# Mutating an antibody Fv against molybdopterin-guanine dinucleotide biosynthesis protein B

The binder covers a surface of loops and short helical stretches, where arginine, lysine and histidine side chains lie beside a nonpolar patch. This surface belongs to molybdopterin-guanine dinucleotide biosynthesis protein B from Acidobacteriota, and the sequence used may be a single domain of that protein. All structures and binding effects described here are computed, and none is measured.

Target: MRIIVGGLGRKTGKTTLVCRIIALSRDRQWTAVKISHHQPPGGAPYSLQADDAAGDTRRFREAGAHRTFWLQGDLASALPDLKALLADTPNWIVESGAALRHLEHDFALLAVDPAHIEDEKVLGLLDRGEVDG

Starting design: VH: QVQLQESGAEVMKPGASVKISCKATGYSFLDYDMEWVKQRPGHGLEWIGEILLLFGVSYYNEKFKGKATFTADTSSNTAYMQLSSLTSEDSAVYYCARSGEGMDYWGQGTTLTVSS VL: DIELTQSPATLSVTPGDSVSLSCRASQSIGNDLHWYQQKSHESPRLLIKYATQSESGIPSRFSGSGSGTDFTLSINSVETEDFGMYFCQQDKSYPDTFGGGTKLEIK

Folding the sequences together gives this model.
């Protein structure tokens, strides 16, 4: 099961949605990845680290994720390492709208602020699975 | 190297429309949102809005609804802002900026002068 | 709209002084507060993101602190290249807003 969770705008509840999916499917061994534009020290284009003691990756583990990772920096530069990581796992979930362009997946979910739902019919641009909107 | 290159300065008459371009190089264009910011002397910085380039969805500051319209050409990695029904209040420097964690890269600014 | 109030409006200092710039939000914005420097005739430059995190390439004399409604940008030992405008900005909720700025100038 390969899932990408994105958001349409800021603070739409992506992390909460990821945590709920993991908690509802605890019989799967989830690898959960958060991607942020947080640049690593020393000018590296990205870093991919197992488990962060704070923040969203801790929430993923508390929801029942088997392994958790934090990718910081430029997603496009990180793709070879990210793909190698995900190739080892039958069940993964990635919190990143940008990943939709770069990763094959079974489902793509889009978190939307209810206050903005009526603005457009553009929500159907997401991929091969289903669009939650 | 990430770079945002804006179109050149414009001198326009009241009532006209103008389209400012912002060409992005050095990164994956659709992976980031694009912000638009207005700066006038004495009025500081004003957020006009943003376009979520992956989805083609825009959010506007209420002050600029009906004034500003965002578009993009994904084949040329170029974002656009159109300003309509120009008045002297639209005379300003306009920036595009990439939305990462904060606005981490800015265009050089486009000076718009609206005068009769 | 979330209002950001910067103080002081102008700060006159001698190179080598240490200074603090204040940004106060009209409601809690957590840590969704960013600091920018703008020198004369230049675009803004991101200094500090998420209240406390230095952007890559920013000198260590710049630091940010605070959360919620009260935020501070500190410059230890101001250098001549630091004179210019400083803006805070929030992206907690739409619309984004900027503070009115603090001008850092030579005494």
């Amino acid at each position: 099961m390969r899932i990408i969770v994105g958001g349409l705008g800021r603070k739409t509840g992506k992390t909460t949605l990821v945590c709920r999916i993991i908690a509802l499917s605890r019989d799967r061994q989830w690898t959960a990845v958060k991607i942020s534009h947080h640049q690593p020290p020393g000018g590296a284009p990205y870093s991919l680290q197992a488990d962060d003691a704070a923040g969203d990756t801790r929430r993923f583990r508390e929801a029942g994720a088997h392994r958790t990772f934090w990718l910081q920096g430029d997603l496009a530069s990180a793709l070879p390492d990210l793909k190698a990581l995900l190739a080892d796992t039958p069940n993964w979930i990635v919190e990143s709208g940008a990943a939709l362009r770069h990763l094959e997946h079974d489902f793509a979910l889009l978190a939307v602020d209810p206050a903005h739902i009526e603005d457009e019919k553009v929500l159907g641009l997401l991929d091969r699975g289903e669009v939650d909107g | 190297q990430v770079q945002l290159q804006e179109s050149g300065a414009e001198v326009m008459k009241p009532g006209a429309s103008v389209k400012i371009s912002c060409k992005a190089t050095g990164y994956s264009f659709l992976d980031y949102d694009m912000e638009w910011v207005k700066q006038r002397p004495g009025h500081g910085l004003e957020w006009i809005g943003e376009i979520l380039l992956l989805f083609g969805v825009s959010y506007y500051n209420e002050k600029f609804k009906g004034k500003a319209t965002f578009t993009a050409d994904t084949s040329s990695n170029t974002a656009y802002m159109q300003l309509s029904s120009l008045t002297s209040e639209d005379s300003a420097v306009y920036y595009c900026a990439r939305s990462g964690e904060g606005m981490d890269y800015w265009g050089q600014g486009t000076t718009l002068t609206v005068s009769s | 709209d979330i209002e950001l109030t910067q103080s002081p409006a102008t700060l006159s200092v001698t190179p080598g002084d240490s200074v603090s710039l204040s940004c106060r939000a009209s409601q809690s914005i957590g840590n969704d507060l960013h600091w920018y420097q703008q020198k004369s005739h230049e675009s803004p430059r991101l200094l500090i993101k998420y209240a406390t995190q230095s952007e890559s390439g920013i000198p260590s004399r710049f630091s940010g602190s605070g959360s919620g409604t009260d935020f501070t940008l500190s410059i230890n030992s101001v250098e001549t290249e630091d004179f210019g405008m400083y803006f805070c900005q929030q992206d907690k909720s739409y619309p984004d807003t900027f503070g009115g700025g603090t001008k850092l100038e030579i005494k």

Binder residues are labelled VH or VL and numbered sequentially along each chain, not by an antibody numbering scheme. Residues without a chain label belong to the target.

In the starting model, VH E35, VH E50 and VL D96 form salt bridges with R10, and VL D32 pairs with K11. CDR-H2 covers the nonpolar patch of L8, L100 and L110. CDR-H1 meets the helix bearing R101 and H102, while CDR-H3 lies against the loop residues H37 and H38. Each trial mutates the running best and is compared with it.

## Trial 1: VL Q53E

Introduced into the starting design, VL Q53E produces a predicted gain in binding. The CDR-L2 glutamine hydrogen-bonds to H38, whereas the glutamate only grazes it. VH E101 also loses its hydrogen bonds to H38, and VH V57 gains contact with K121. These contacts do not readily explain the gain, although added negative charge may suit so basic a surface. The mutation is carried forward.

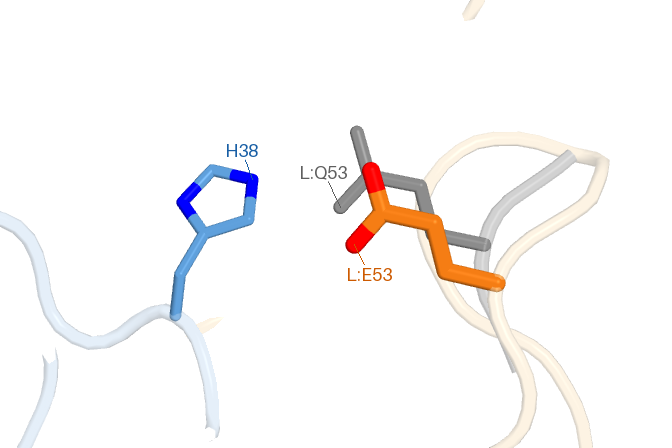
VL Q53E beside H38, with the old side chain in gray, the new one in orange and target residues in blue. Here and below, any dashes link polar atoms that lie close in one sampled model; the text counts only contacts that most of the models share.

## Trial 2: VH L52P

Predicted binding under VH L52P is severely impaired. The CDR-H2 leucine rests against L8, but the proline variant cannot be placed reliably on the target. Proline has less nonpolar reach and restricts the backbone, so it may both uncover L8 and distort the loop. The leucine stays.

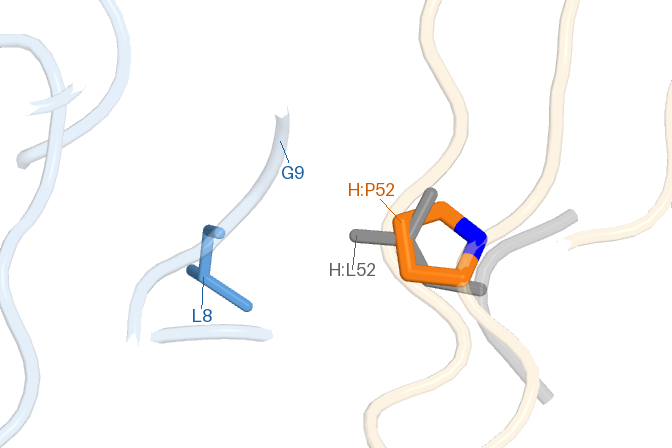
VH L52P with target residues L8 and G9.

## Trial 3: VL K49N

On a first look, VL K49N seems to help predicted binding. This framework position sits at the rim of the interface, where lysine brushes Q39 and asparagine brushes H38. Neither makes a substantial contact, so the benefit may come from removing a positive charge near the histidine loop. The variant becomes the running best.

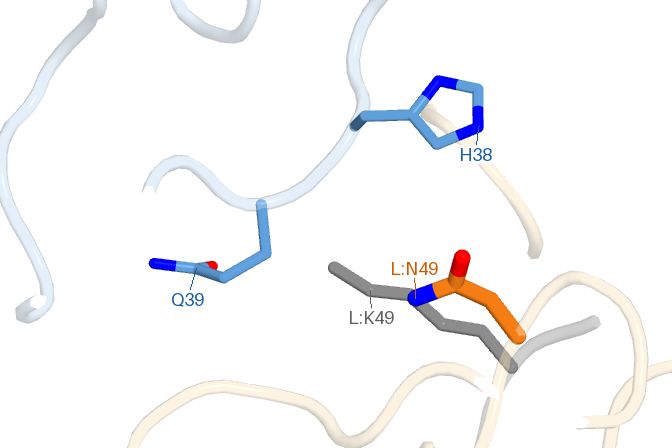
VL K49N with target residues H38 and Q39.

## Trial 4: VH Y32K/L54I and VL D91S

The combination of VH Y32K/L54I and VL D91S greatly hurts predicted binding. VH Y32 lies against H37 and hydrogen-bonds to D74, while the lysine loses that bond and keeps only marginal contact with H37. VH I54 retains the leucine's contact with R101 and adds A98. VL S91 still meets R10, but without the aspartate's charge.

VL N49 gains a hydrogen bond to H38, and VH D31 loses packing with H102. The lost tyrosine contacts and the shift toward positive charge are plausible causes, but no single mutation is isolated. All three are discarded.

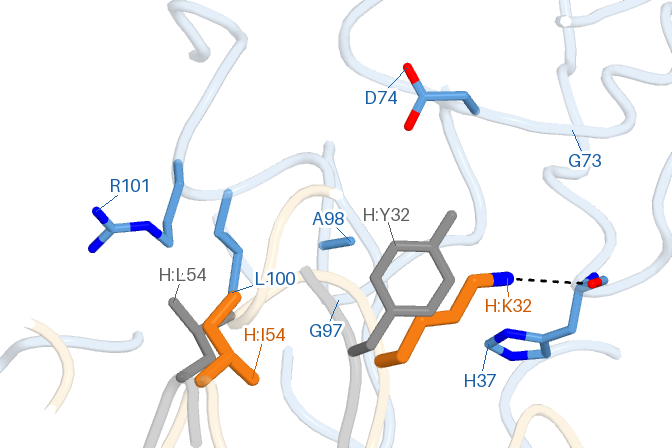
VH L54I and VH Y32K with target residues including H37, D74, A98 and R101.

## Trial 5: VH D31F

With VH D31F present, the binder's hold on the target is expected to loosen sharply. The CDR-H1 aspartate forms a salt bridge with R101, hydrogen-bonds to H102 and sits against A98 and H102. The phenylalanine variant yields no dependable model of the complex. A bulky ring can supply neither polar interaction and may also crowd the helix. The aspartate is retained.

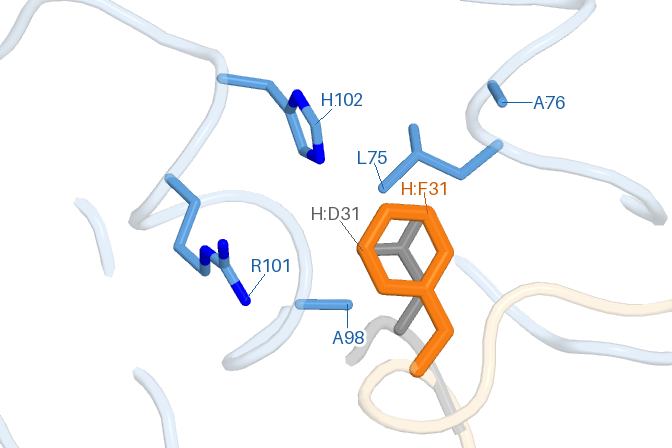
VH D31F with target residues L75, A76, A98, R101 and H102.

## Trial 6: VL K92Q

Introduced into the running best, VL K92Q produces essentially no net change in predicted binding. The CDR-L3 lysine only skims R10 and K11, and the glutamine skims K11 alone. A backbone hydrogen bond appears between VH G56 and K121 without evident benefit. Removing a positive charge is evidently not enough at this peripheral site, and the running best is unchanged.

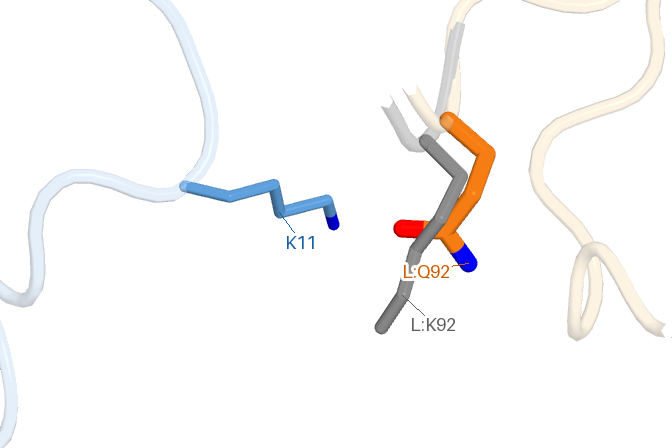
VL K92Q beside target residue K11.

## Trial 7: VH D31Y/S99E and VL K92D

Modelled binding under VH D31Y/S99E and VL K92D is heavily impaired. Beforehand, VH D31 engages R101 and H102, whereas VH S99 in CDR-H3 is only loosely near H37 and VL K92 is peripheral. The variant has no trustworthy bound arrangement, so its contacts cannot be read. The resemblance to trial 5 points to the aromatic residue at VH 31, although the other mutations may contribute. None is kept.

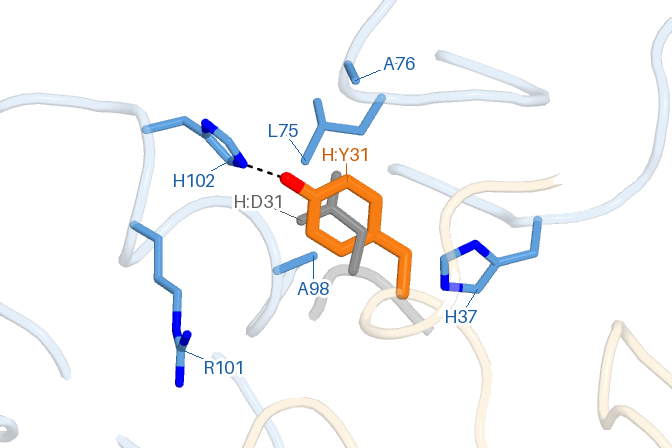
VH D31Y with target residues including H37, A98, R101 and H102.

## Trial 8: VH L30S

VH L30S appears to hurt binding in the prediction. The CDR-H1 leucine lies along R101, and the serine remains in contact with it, so the contacts alone do not explain the loss. A small polar side chain probably covers the arginine's aliphatic stem less well. The leucine remains.

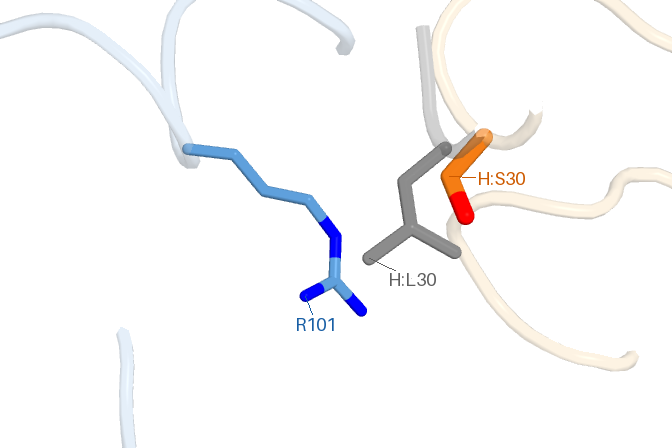
VH L30S beside target residue R101.

## Trial 9: VH Y59G

The VH Y59G change hurts predicted binding. This CDR-H2 tyrosine hydrogen-bonds to the backbone of L8 and presses against L8 and H116. Glycine leaves only faint contact with H116 and I117, and a new contact between VL Y94 and H116 does not compensate. The site appears to suit a ring that offers both broad surface and a hydroxyl group. The tyrosine is kept.

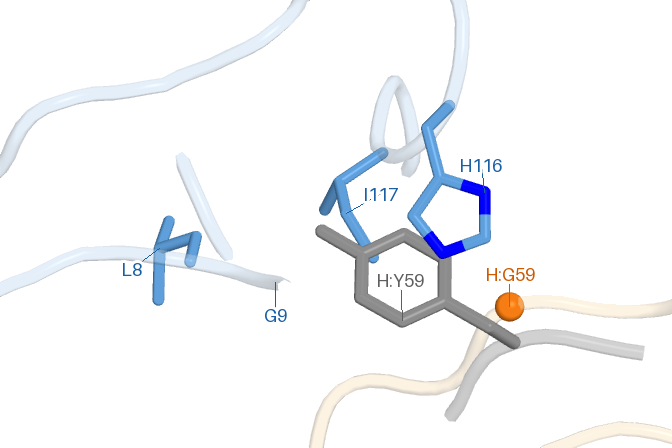
VH Y59G with target residues L8, G9, H116 and I117.

## Trial 10: VH L30G

Once VH L30G is present, the modelled hold on the target loosens. The leucine's contact with R101 dwindles to almost nothing. Together with the serine result, this suggests that the position needs a sizeable nonpolar side chain against the arginine. The mutation is dropped.

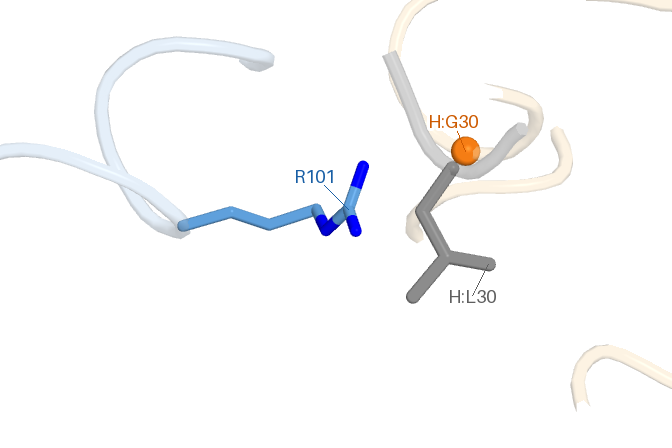
VH L30G beside target residue R101.

## Trial 11: VH Y59N/G100L and VL Y50H

Introduced into the running best, VH Y59N/G100L and VL Y50H produce a predicted loss in binding. VH N59 lacks the tyrosine's backbone hydrogen bond and packing, and merely approaches L8 and G9. In CDR-H3, VH L100 makes fuller contact with H37 than glycine does. In CDR-L2, VL H50 keeps the tyrosine's contact with H38 and adds a hydrogen bond.

VH E101 gives up packing with H37 and H38, along with its bond to the H37 backbone, and meets S36 instead. VL E53 and VL E55 gain contact with H38 and Q39, respectively. The loss agrees with trial 9, but the displacement of VH E101 could also account for it. The set is not carried forward.

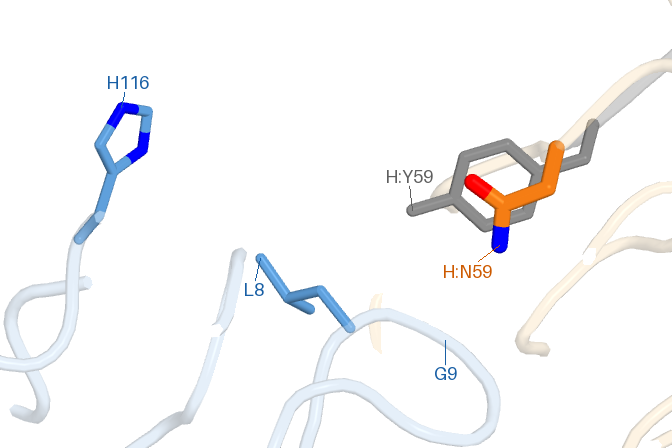
VH Y59N with target residues L8, G9 and H116.

## Trial 12: VH S28E/S99D and VL K92Q

Predicted binding under VH S28E/S99D and VL K92Q is improved. In CDR-H1, the serine's hydrogen bond to R101 gives way to a glutamate salt bridge, and the longer side chain also reaches A76 and H102. VH D99, like the serine before it, stays at the fringe of H37, and VL Q92 again only skims K11. The backbone of VH D31 gains a hydrogen bond to H37, while VH E101 exchanges packing with H38 for S36.

Because VL K92Q is about neutral alone, the gain probably arises in VH. The new salt bridge is the most visible explanation, but its effect cannot be separated from that of VH S99D. All three mutations enter the running best.

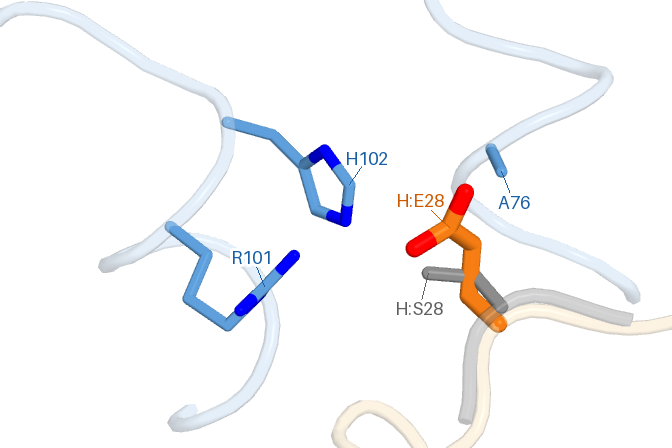
VH S28E with target residues A76, R101 and H102.

## Trial 13: VH L52F/F55L and VL D32G

Taken together, VH L52F/F55L and VL D32G seem to hurt predicted binding. VH F52 keeps contact with L8 and extends to H116. VH L55 retains L110 and reaches L125, but gives up the phenylalanine's contacts with L8 and L100. In CDR-L1, VL G32 loses the salt bridge to K11 and makes no lasting contact.

VH E35 also loses its salt bridge to R10, and VH Y59 moves from L8 to A115. New contacts from VL D91 to R10 and from VL Y94 to D113 do not offset this. Either the rearranged nonpolar patch or the lost charge pairs could be responsible, and the set is discarded.

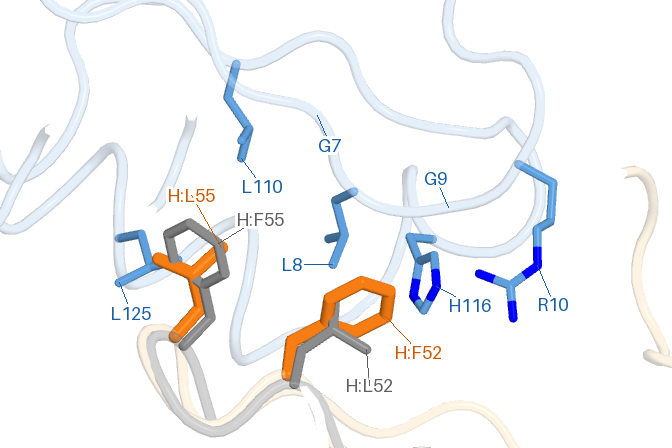
VH F55L and VH L52F with target residues including L8, L110, H116 and L125.

## Trial 14: VL N49K

The VL N49K change hurts predicted binding. Asparagine has only glancing contact with H38, and the restored lysine has equally light contact with H38 and Q39. VH E101 shifts its packing from S36 back to H38. This reversal agrees with trial 3 and supports the inference that lysine's charge or length is unfavorable here. The asparagine stays.

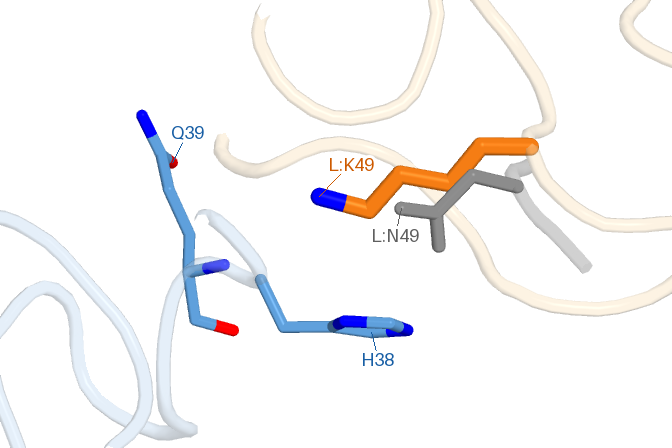
VL N49K with target residues H38 and Q39.

## The final design

The best design is that of trial 12, which carries VH S28E/S99D and VL K49N/Q53E/K92Q. It is predicted to bind far better than the starting design, and its interface is modelled with confidence.

Final design: VH: QVQLQESGAEVMKPGASVKISCKATGYEFLDYDMEWVKQRPGHGLEWIGEILLLFGVSYYNEKFKGKATFTADTSSNTAYMQLSSLTSEDSAVYYCARDGEGMDYWGQGTTLTVSS VL: DIELTQSPATLSVTPGDSVSLSCRASQSIGNDLHWYQQKSHESPRLLINYATESESGIPSRFSGSGSGTDFTLSINSVETEDFGMYFCQQDQSYPDTFGGGTKLEIK

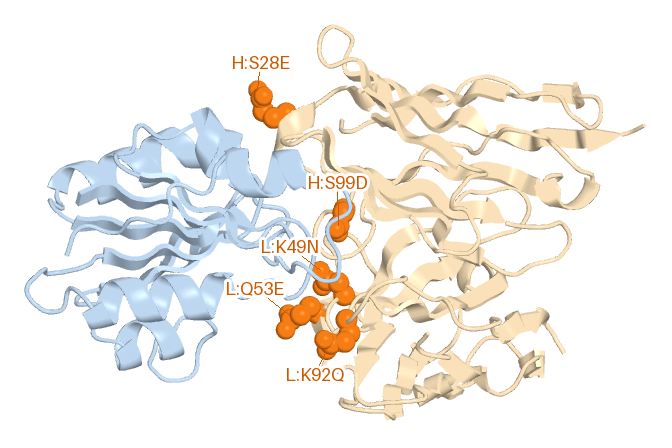
The whole final complex, with the target in pale blue, the binder in pale orange and side chains that differ from the start as orange spheres.

## What the target wants from a binder

The predictions favor acidic side chains facing the target's basic residues. VH E35, VH E50 and VL D96 pair with R10, and VL D32 pairs with K11, although none is tested alone. At the R101 and H102 helix, the favored arrangement has glutamate at VH 28, a sizeable nonpolar residue such as leucine at VH 30, and aspartate at VH 31.

Around L8, the models favor leucine at VH 52 and tyrosine at VH 59, with VH F55 covering the nonpolar patch and VL Y94 lying against G9 and R10. Near the histidine loop, they retain VH Y32 and VH E101, and prefer asparagine at VL 49 and glutamate at VL 53.

The predictions disfavor aromatic residues at VH 31, proline at VH 52, small side chains at VH 30 or VH 59, and lysine at VL 49. New contacts do not by themselves improve predicted binding when established charge pairs or packing are lost along the way.